# Mutational analysis of an antibody Fv against a DUF3343 domain-containing protein

The target was a DUF3343 domain-containing protein from unclassified Bacillota.

Target sequence: MFSYLFTFRSQTAAQSGRRILYEAGLWTQLRRAPQEVSSLGCTWGVYVEGADGVHAAQLLRAWSSPVSGAYRVHPNGFLEKAQL

Starting Fv, numbered sequentially along each chain: VH: DVQLQESGPSLVKPSQTLSLTCSVTGDSVSDQFWSWIRKFPGNRLEYMGYVEFDGNTYYNPSLKSRISITRDTSKNQYYLDLNSVTTEDTATYYCANGPLYYWGQGTLVTVSA VL: DIVLTQSPATLSVTPGNSVSLSCRASQSVDVFLHWYQQKSHESPRLLIKAATMLQSGIPSRFSGSGSGTDFTLSINSVETEDFGMYFCQQSGGSNKTFGGGTKLEIK

Here is the predicted structure of the unmutated complex.
Amino acid sequence: MFSYLFTFRSQTAAQSGRRILYEAGLWTQLRRAPQEVSSLGCTWGVYVEGADGVHAAQLLRAWSSPVSGAYRVHPNGFLEKAQL
Amino acid sequence: DVQLQESGPSLVKPSQTLSLTCSVTGDSVSDQFWSWIRKFPGNRLEYMGYVEFDGNTYYNPSLKSRISITRDTSKNQYYLDLNSVTTEDTATYYCANGPLYYWGQGTLVTVSA
Amino acid sequence: DIVLTQSPATLSVTPGNSVSLSCRASQSVDVFLHWYQQKSHESPRLLIKAATMLQSGIPSRFSGSGSGTDFTLSINSVETEDFGMYFCQQSGGSNKTFGGGTKLEIK
């Protein structure tokens, strides 16, 4: 089962996005984004379980969260760009 | 899986401080939001407050002068202190994660002389 | 504080029939309204988050609708394990609050 990763250009943006998802009842993890999707700096990621990924994307868009990228995270760690 | 368990006294005298511990397994206390909730006799639920990943807290305004929520990341625990209790504070106390998805089993605390 | 008013206070239903439980907020909470079930001597169990999102592991006979101030939890074809207390909870305001609950009991 895969999860979803939403990336942000700063920790502050990632924490703001995470708060939107928290208020909607989603369980998430905040970590530094993997190197292969880090855009030359401190890219941060909010991980969401697969069942909630589509809803998370909708919520983040609805509240104008500055998501920089969205990825499906496969069990082997492979990141597949997601069109959410 | 995340598991939460409340511990502390079941009986507290009026005017004392009610102190409870929530022990967390399956996730780090320092990385998440953690809440306290209580249920009064008669099935009324009250959200008491939370501590978030950076240590900032939110407290229900009705409790703000009496409540403190703290954490100890080395023990993976967080705590509730409620000062100056009265019999009106008799309730079942729950710890839960921030979005209230994972709950502890609850612990009944009776405030009685 | 945002007051959540649940109705009815008690709902008697024969298993197999469908029911709807109401939660009304005194101010808009947008979609930040959640539904919990609590059976005797158990902790609350999350059923629906953000008004309409079914929680993983919850049977599909549960559904939620509404936004703003008027919200509904629907249970299609009630089963015997569904009896108990149901609470709504809002996170749209700074002070999170619960409704007074609806007791679902066998008719």
């Amino acid at each position: 089962m895969f999860s979803y990763l939403f990336t942000f250009r700063s920790q502050t943006a990632a924490q703001s996005g995470r708060r939107i998802l928290y208020e909607a009842g989603l369980w998430t993890q905040l970590r530094r984004a993997p190197q292969e999707v880090s855009s030359l700096g401190c890219t941060w990621g909010v991980y969401v379980e697969g069942a909630d990924g589509v809803h998370a994307a909708q919520l983040l868009r609805a509240w104008s969260s500055p998501v920089s990228g969205a990825y499906r995270v496969h069990p082997n760690g492979f990141l597949e760009k997601a069109q959410l | 899986d995340v598991q939460l368990q409340e511990s502390g006294p079941s009986l507290v005298k009026p005017s004392q401080t009610l102190s409870l511990t929530c022990s967390v397994t399956g996730d780090s206390v320092s990385d998440q939001f953690w809440s306290w909730i209580r249920k009064f006799p008669g099935n009324r639920l009250e959200y008491m407050g939370y501590v978030e990943f950076d240590g900032n807290t939110y407290y229900n305004p009705s409790l703000k002068s009496r409540i403190s929520i703290t954490r100890d990341t080395s023990k993976n625990q967080y705590y509730l202190d409620l000062n100056s209790v009265t019999t009106e504070d008799t309730a079942t106390y729950y710890c839960a994660n921030g979005p209230l998805y994972y709950w502890g089993q609850g612990t009944l605390v009776t405030v009685s002389a | 504080d945002i007051v959540l008013t649940q109705s009815p206070a008690t709902l008697s239903v024969t298993p197999g029939n469908s029911v709807s439980l109401s939660c009304r907020a005194s101010q808009s909470v947008d979609v930040f309204l959640h539904w919990y079930q609590q059976k005797s001597h158990e902790s609350p169990r999350l059923l629906i988050k953000a008004a309409t999102m079914l929680q993983s592991g919850i049977p599909s006979r549960f559904s939620g609708s509404g936004s703003g101030t008027d919200f509904t939890l629907s249970i299609n074809s009630v089963e015997t394990e569904d009896f108990g207390m149901y609470f709504c909870q809002q996170s749209g305001g700074s002070n999170k609050t619960f409704g007074g609950g609806t007791k679902l009991e066998i008719k």

All structures, and every judgement of whether a mutation strengthened, weakened or maintained binding, came from computation rather than measurement.

## 1. VH Pro99 and VL Met53

With VH P99W and VL M53W, the variant was predicted to bind far worse than its parent, the starting design. Pro99, in CDR-H3, had nestled against target Tyr22, Gly25 and Trp27, while Met53, in CDR-L2, lay against target Leu26 and His55. The variant could not be placed reliably, perhaps because one or both indoles were too bulky.

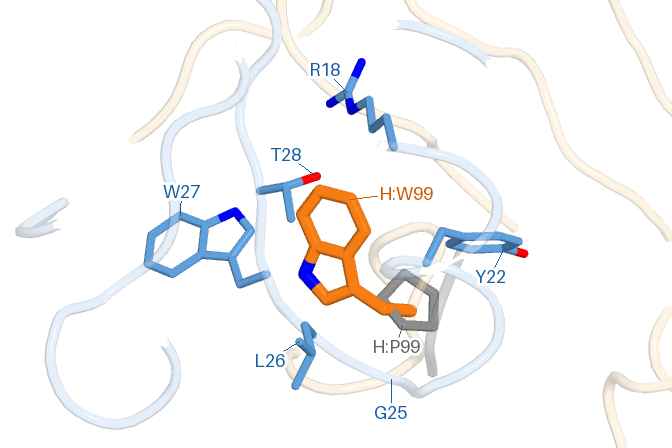
VH P99W near target Tyr22, Gly25 and Trp27, with the old side chain gray, the new one orange and target residues blue. Each close-up shows one of several predicted models, with close polar atoms joined by dashes; some don't hold up in repeat predictions, and the text doesn't count them.

## 2. VH Glu52, VH Gly98 and VL Ser91

Combining VH E52D, VH G98A and VL S91E underperformed severely in silico. In the parent, Glu52 formed a salt bridge with target Arg19, the Gly98 backbone hydrogen-bonded to target Tyr22, and Ser91 bonded to the backbone of target Glu23. No dependable complex emerged; repulsion between the new VL Glu91 and target Glu23 was one plausible cause.

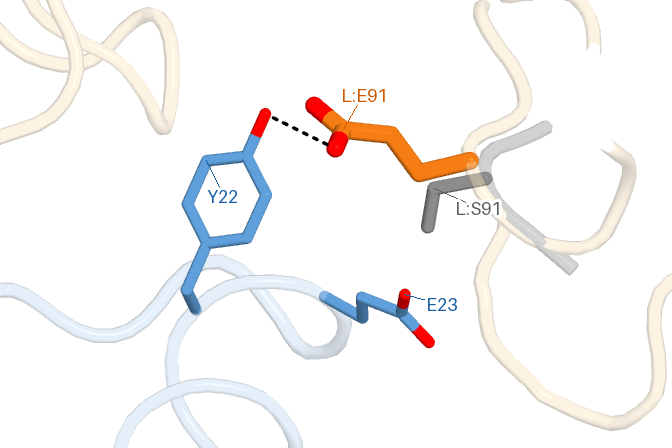
VL S91E beside target Tyr22 and Glu23.

## 3. VH Asp31, VL Thr52 and VL Met53

The variant carrying VH D31N, VL T52S and VL M53T was predicted to bind much worse. Asp31 had engaged target Arg18 through its own backbone, and Thr52 had no persistent contact. The new arrangement was uncertain, but threonine at VL 53 may have been too short to reach target Leu26 and His55.

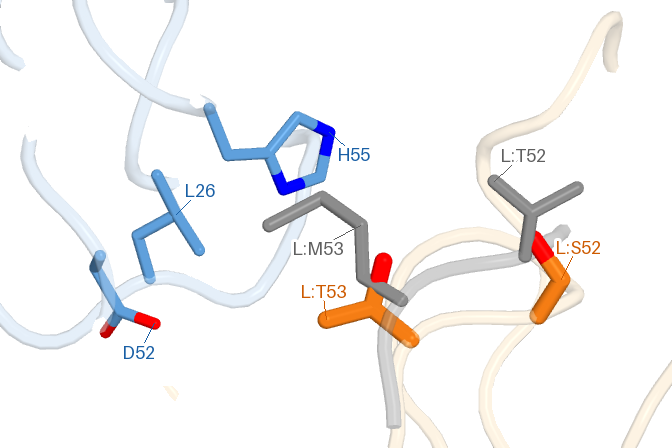
VL M53T and T52S near target Leu26, Asp52 and His55.

## 4. VH Pro99 and VL Lys96

Together, VH P99M and VL K96I greatly underperformed the parent in silico. Lys96, in CDR-L3, had rested on target Tyr22 and paired with target Glu23, a salt bridge that isoleucine cannot form. Methionine might also have crowded the site that proline occupied, although no trustworthy model was available to separate these explanations.

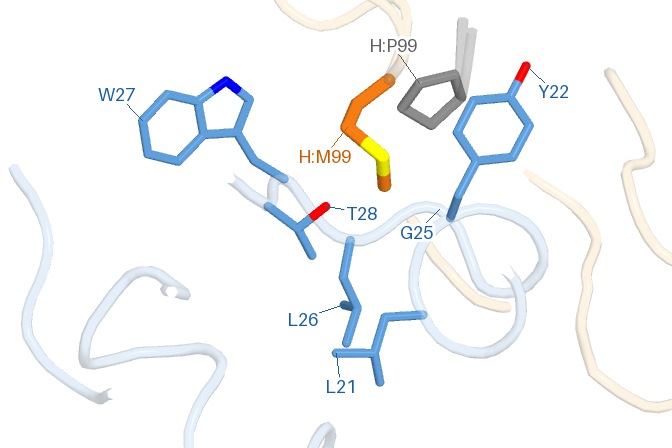
VH P99M among target Tyr22, Gly25, Leu26 and Trp27.

## 5. VH Phe33, VH Tyr50 and VL Ala50

Much worse binding was predicted for VH F33L, VH Y50F and VL A50V together. Phe33 had lain against target Tyr22, which Tyr50 only grazed, and Ala50 had met target Ala24. The binding mode was unresolved, but valine may have been too large for that close approach between alanines.

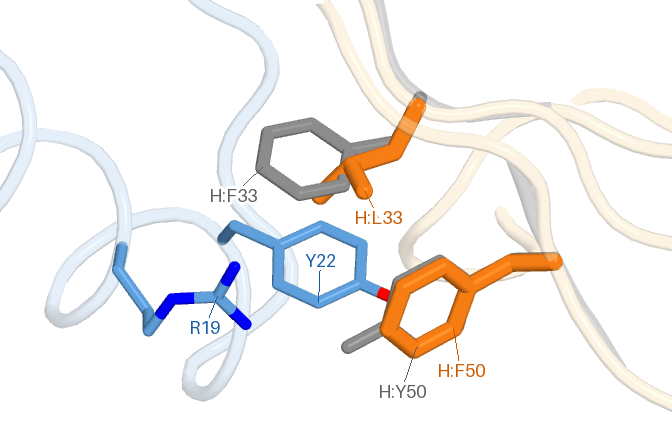
VH F33L and Y50F, laid onto the parent's pose, near target Arg19 and Tyr22.

## 6. VH Glu52 and VL Thr52

Pairing VH E52D with VL T52S underperformed in silico, though less severely than the earlier variants containing either mutation. The complex was again poorly defined. Since Thr52 made no lasting contact, the likelier explanation was that aspartate, one methylene shorter than glutamate, struggled to reach target Arg19.

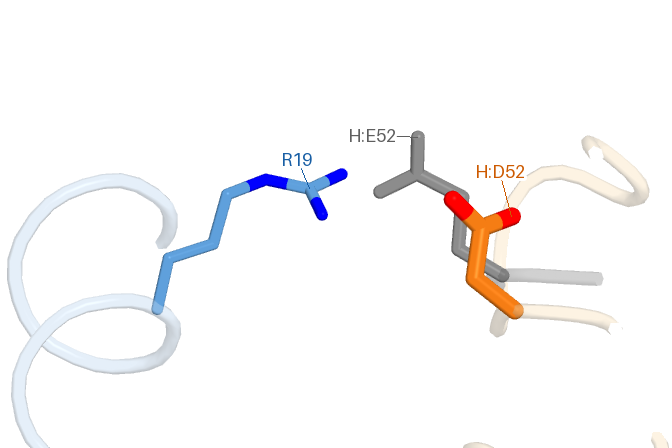
VH E52D opposite target Arg19.

## 7. VH Phe33 and VH Pro99

The VH F33N and P99G variant was predicted to bind about as well as the parent, which was retained. Asn33 still lay against target Tyr22. Gly99 merely brushed target Tyr22 and Gly25 and no longer met Trp27, while VL Met53 lost target Leu26. These losses did not explain the unchanged outcome, but VH 99 appeared to tolerate shrinking better than enlargement.

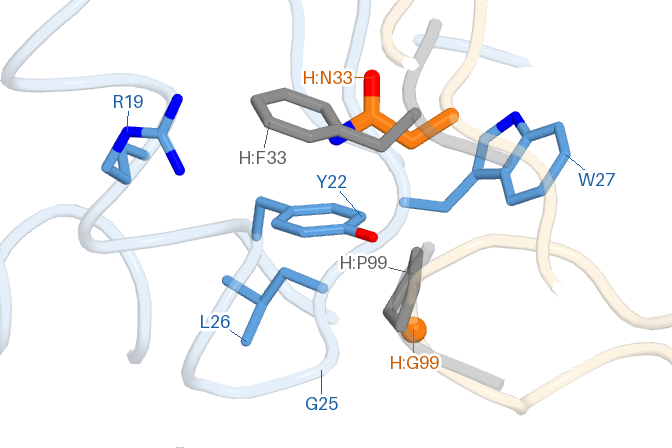
VH P99G and F33N around target Tyr22, Gly25 and Trp27.

## 8. VH Phe53, VL Lys49 and VL Ser56

Introducing VH F53Q, VL K49N and VL S56R produced a variant predicted to bind far worse. Phe53 had touched target Gln15, whereas Ser56 had no regular partner. The framework residue Lys49 had run along target Gly25 and Leu26 to form a salt bridge with target Asp52. No credible placement was found, possibly because asparagine lacked both that reach and that charge.

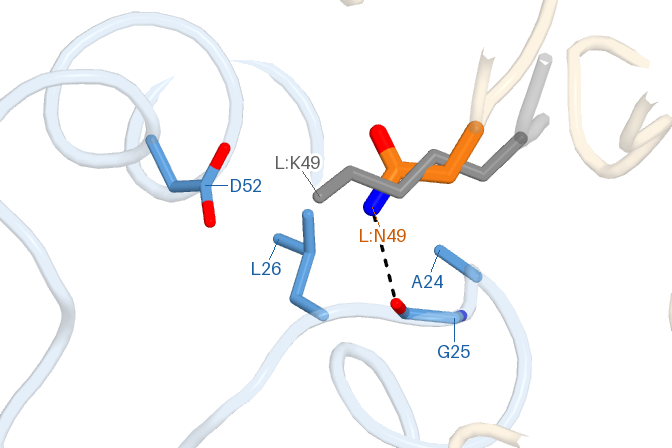
VL K49N near target Gly25, Leu26 and Asp52.

## 9. VH Gly98 and VH Tyr102

VH G98A with Y102F performed on a par with the parent in silico and was not adopted. Ala98 only skimmed target Tyr22, losing the backbone hydrogen bond, while Phe102 kept the contact with target Trp27. Neither that bond nor the tyrosine hydroxyl seemed essential here, making G98A a less likely cause of the loss in variant 2.

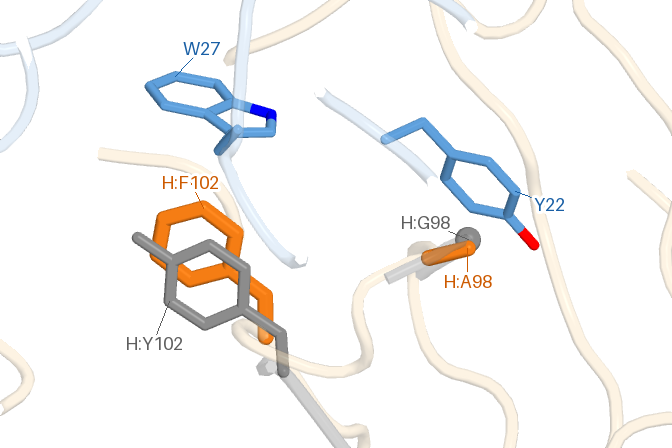
VH Y102F and G98A beside target Tyr22 and Trp27.

## 10. VH Val29, VH Gln32 and VL Phe32

The combination of VH V29I, VH Q32D and VL F32N underperformed by a wide margin in silico. Val29 had no stable contact, but Gln32 had leaned on target Trp27 and hydrogen-bonded to Arg18 and the Thr28 backbone. VL Phe32 had covered target Glu23, Ala24 and Trp63. The variant's geometry remained uncertain; aspartate could not replace glutamine as a side-chain donor, and asparagine offered little hydrophobic surface.

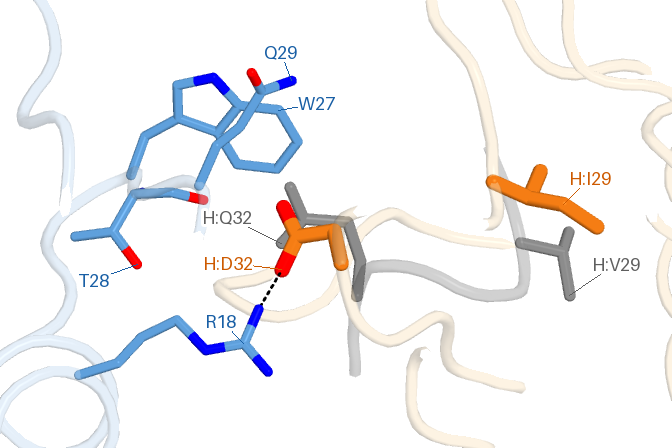
VH Q32D and V29I near target Arg18, Trp27 and Thr28.

## 11. VH Phe53 and VL Phe32

VH F53N with VL F32Y was predicted to bind far worse and yielded no reliable complex. Asparagine removed the ring that had met target Gln15, while tyrosine added a hydroxyl that may have fitted poorly near target Ala24 and Trp63. Both positions had now been changed twice with large losses, but never alone.

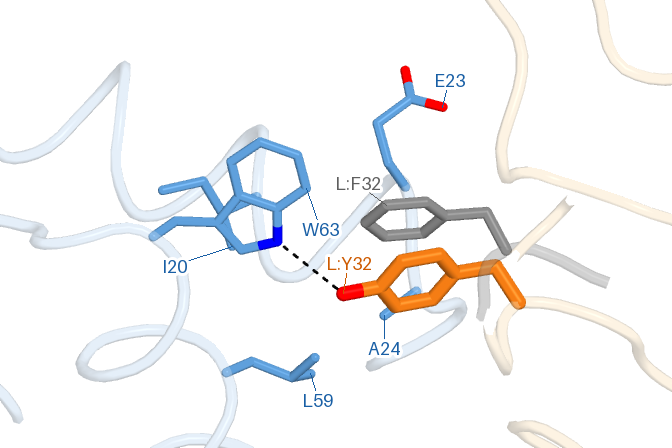
VL F32Y near target Glu23, Ala24 and Trp63.

## 12. VH Phe33 and VL Asp30

The variant with VH F33W and VL D30N outperformed the parent in silico and replaced it. Trp33 kept the contact with target Tyr22 and extended to Arg18, while Asn30 remained against target Trp63. VH Tyr101 took over from VH Tyr102 at target Trp27, also bonding to its backbone. The broader indole and the removal of a charge beside a hydrophobic residue could each have helped.

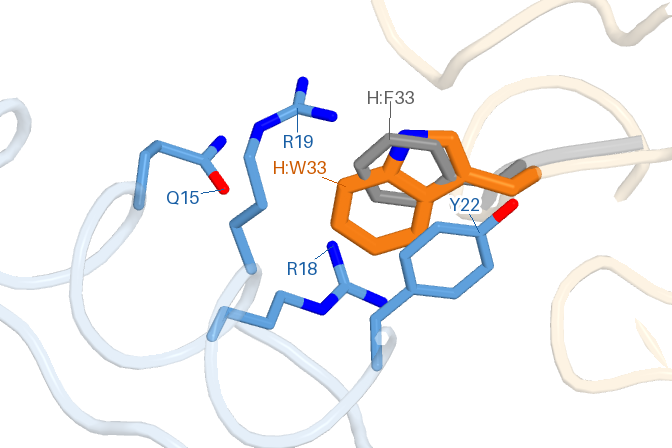
VH F33W near target Arg18, Arg19 and Tyr22.

## 13. VH Tyr101, VL Ser91 and VL Lys96

Adding VH Y101W, VL S91N and VL K96F to the new parent led to far worse predicted binding. Tyr101 had been hydrogen-bonded to the backbone of target Trp27, and Ser91 and Lys96 had both engaged target Glu23. The variant could not be positioned with confidence. As in variant 4, a hydrophobic residue at VL 96 may have left Glu23 without a compensating charge.

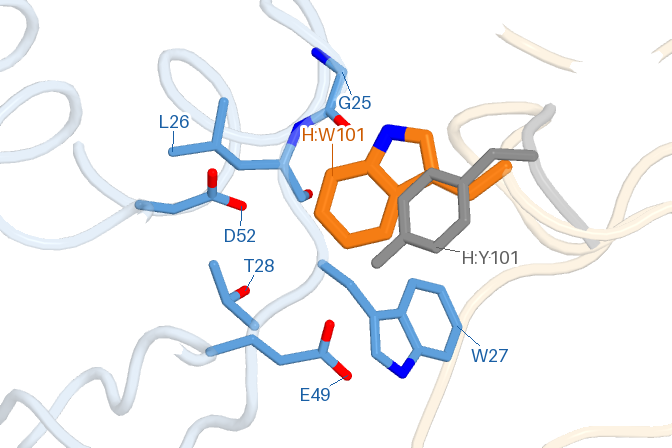
VH Y101W, laid onto the parent's pose, near target Trp27, Glu49 and Asp52.

## 14. VH Trp33 and VL Phe32

The reversion VH W33F, combined with VL F32N, underperformed heavily in silico. It removed both the indole spanning target Arg18 and Tyr22 and the ring covering target Glu23, Ala24 and Trp63, leaving no well-defined complex. Since VH Phe33 had supported the starting interface, suspicion fell mainly on VL F32N.

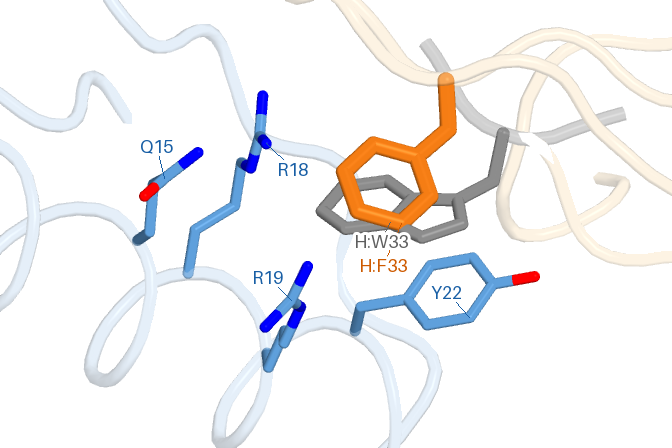
VH W33F near target Arg18 and Tyr22.

## 15. VH Asp27 and VH Tyr101

With VH D27V and Y101R, the variant was predicted to bind better and became the parent. Val27 replaced a hydrogen bond to target Trp27 with nonpolar contact, and VH Val2 joined it. Arg101 gave up target Trp27 for a salt bridge with target Glu49.

Nearby, VH Gln32 switched a hydrogen bond from target Arg18 to Tyr22, VH Trp33 shifted from target Arg18 to Arg19, and VH Trp34 lost target Trp27. The gain could have come from the aliphatic packing, the new charge pair, or both.

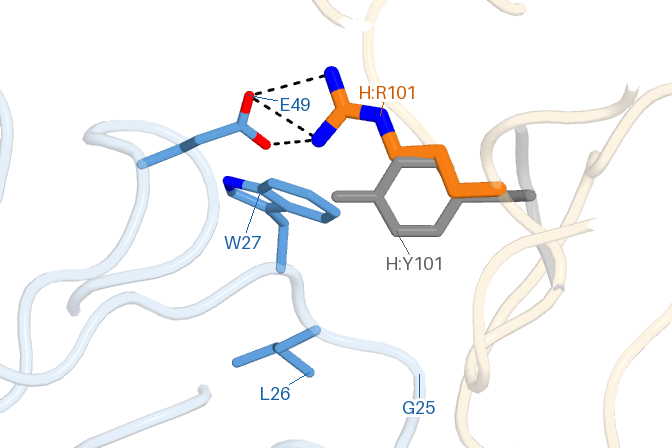
VH Y101R near target Trp27 and Glu49.

## 16. VH Tyr50, VH Asn56 and VL Ser91

VH Y50Q, VH N56D and VL S91G together outperformed the parent in silico, and all three were carried forward. Gln50 hydrogen-bonded to target Tyr22, which Tyr50 had not steadily engaged. VH 56 stayed out of contact, and Gly91 lost serine's bond to the backbone of target Glu23.

VH Val2 gained target Met1, VH Gln32 moved its bond from target Tyr22 to Trp27, and VH Trp33 left target Arg19 and Glu23 for Arg18. The new bond from Gln50 was a plausible contributor, although no mutation was tested alone.

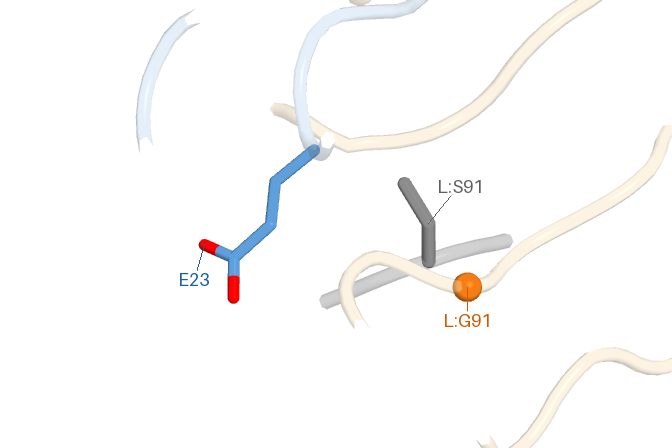
VL S91G beside target Glu23.

## 17. VH Arg101 and VH Tyr102

Far worse binding was predicted for VH R101N with Y102D. In this parent, Arg101 only grazed target Glu49, whereas Tyr102 lay against target Met1, Trp27 and Glu49 and hydrogen-bonded to the last. No convincing model resulted. Aspartate probably sacrificed that aromatic packing while bringing a like charge close to Glu49.

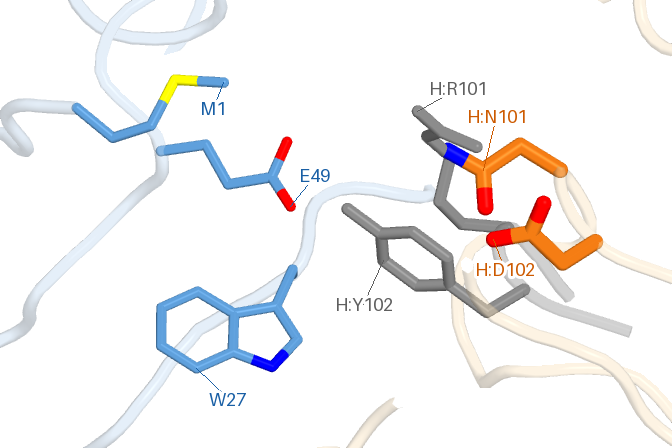
VH Y102D and R101N near target Met1, Trp27 and Glu49.

## 18. VH Asp31 and VL Gly92

VH D31Y with VL G92N roughly matched the parent in silico and was not kept. Tyr31 preserved the backbone hydrogen bond to target Arg18 but lost aspartate's salt bridges to target Arg18 and Arg31. Asn92, like glycine, hardly reached target Glu23. Those salt bridges therefore seemed dispensable, perhaps because they were exposed to solvent.

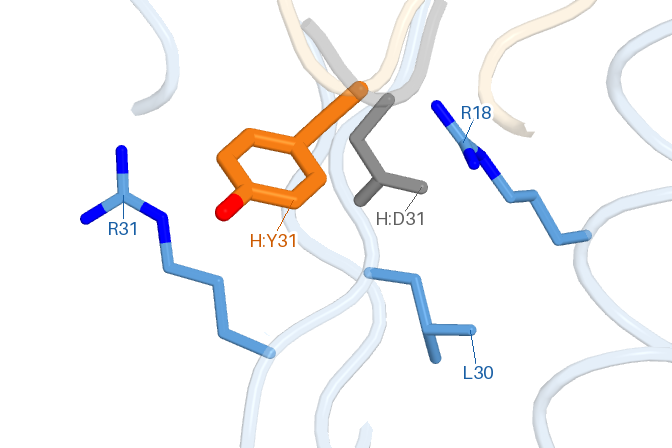
VH D31Y near target Arg18 and Arg31.

## The resulting design and the target's preferences

Variant 16 was the best design overall and was predicted to bind far better than the start, with a confidently modelled interface. It carried VH D27V, F33W, Y50Q, N56D and Y101R, with VL D30N and S91G.

Final Fv: VH: DVQLQESGPSLVKPSQTLSLTCSVTGVSVSDQWWSWIRKFPGNRLEYMGQVEFDGDTYYNPSLKSRISITRDTSKNQYYLDLNSVTTEDTATYYCANGPLRYWGQGTLVTVSA VL: DIVLTQSPATLSVTPGNSVSLSCRASQSVNVFLHWYQQKSHESPRLLIKAATMLQSGIPSRFSGSGSGTDFTLSINSVETEDFGMYFCQQGGGSNKTFGGGTKLEIK

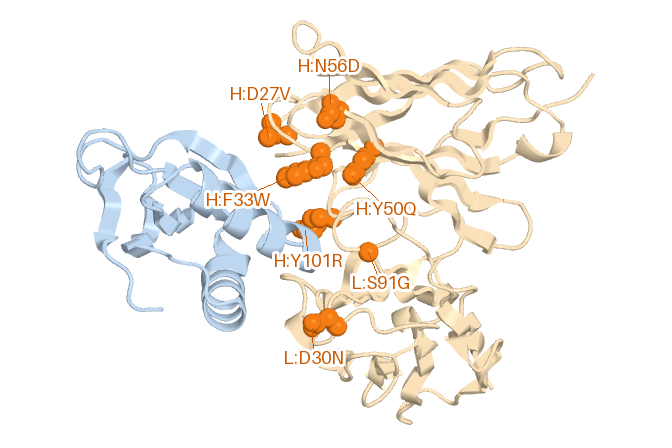
The final complex, with the target pale blue, the binder pale orange and side chains differing from the start as orange spheres.

Because mutations were always combined, preferences at single positions remained inferences. The predictions favored an interface centred on target Trp27 and Tyr22. Trp27 was enclosed by aliphatic VH Val2, Val27 and Pro99, aromatic VH Trp34 and Tyr102, and the amides of VH Gln32 and Asn97. Tyr22 suited a broad ring at VH 33, which also reached target Arg18, and hydrogen-bonding partners at VH 50 and VL 96. On the VL side, the models favored phenylalanine at 32 over target Ala24 and Trp63, a small residue at 50, a long hydrophobic one at 53 near target His55 and Leu59, and lysine at 49 opposite target Asp52.

The predictions argued against enlarging VH Pro99 or VL 91, shortening VH Glu52, placing aspartate at VH 32 or 102, and replacing VH Phe53, VL Phe32 or either interfacial VL lysine. Overall, they favored close packing around the target's aromatic residues, supported by polar side chains long enough to reach their partners.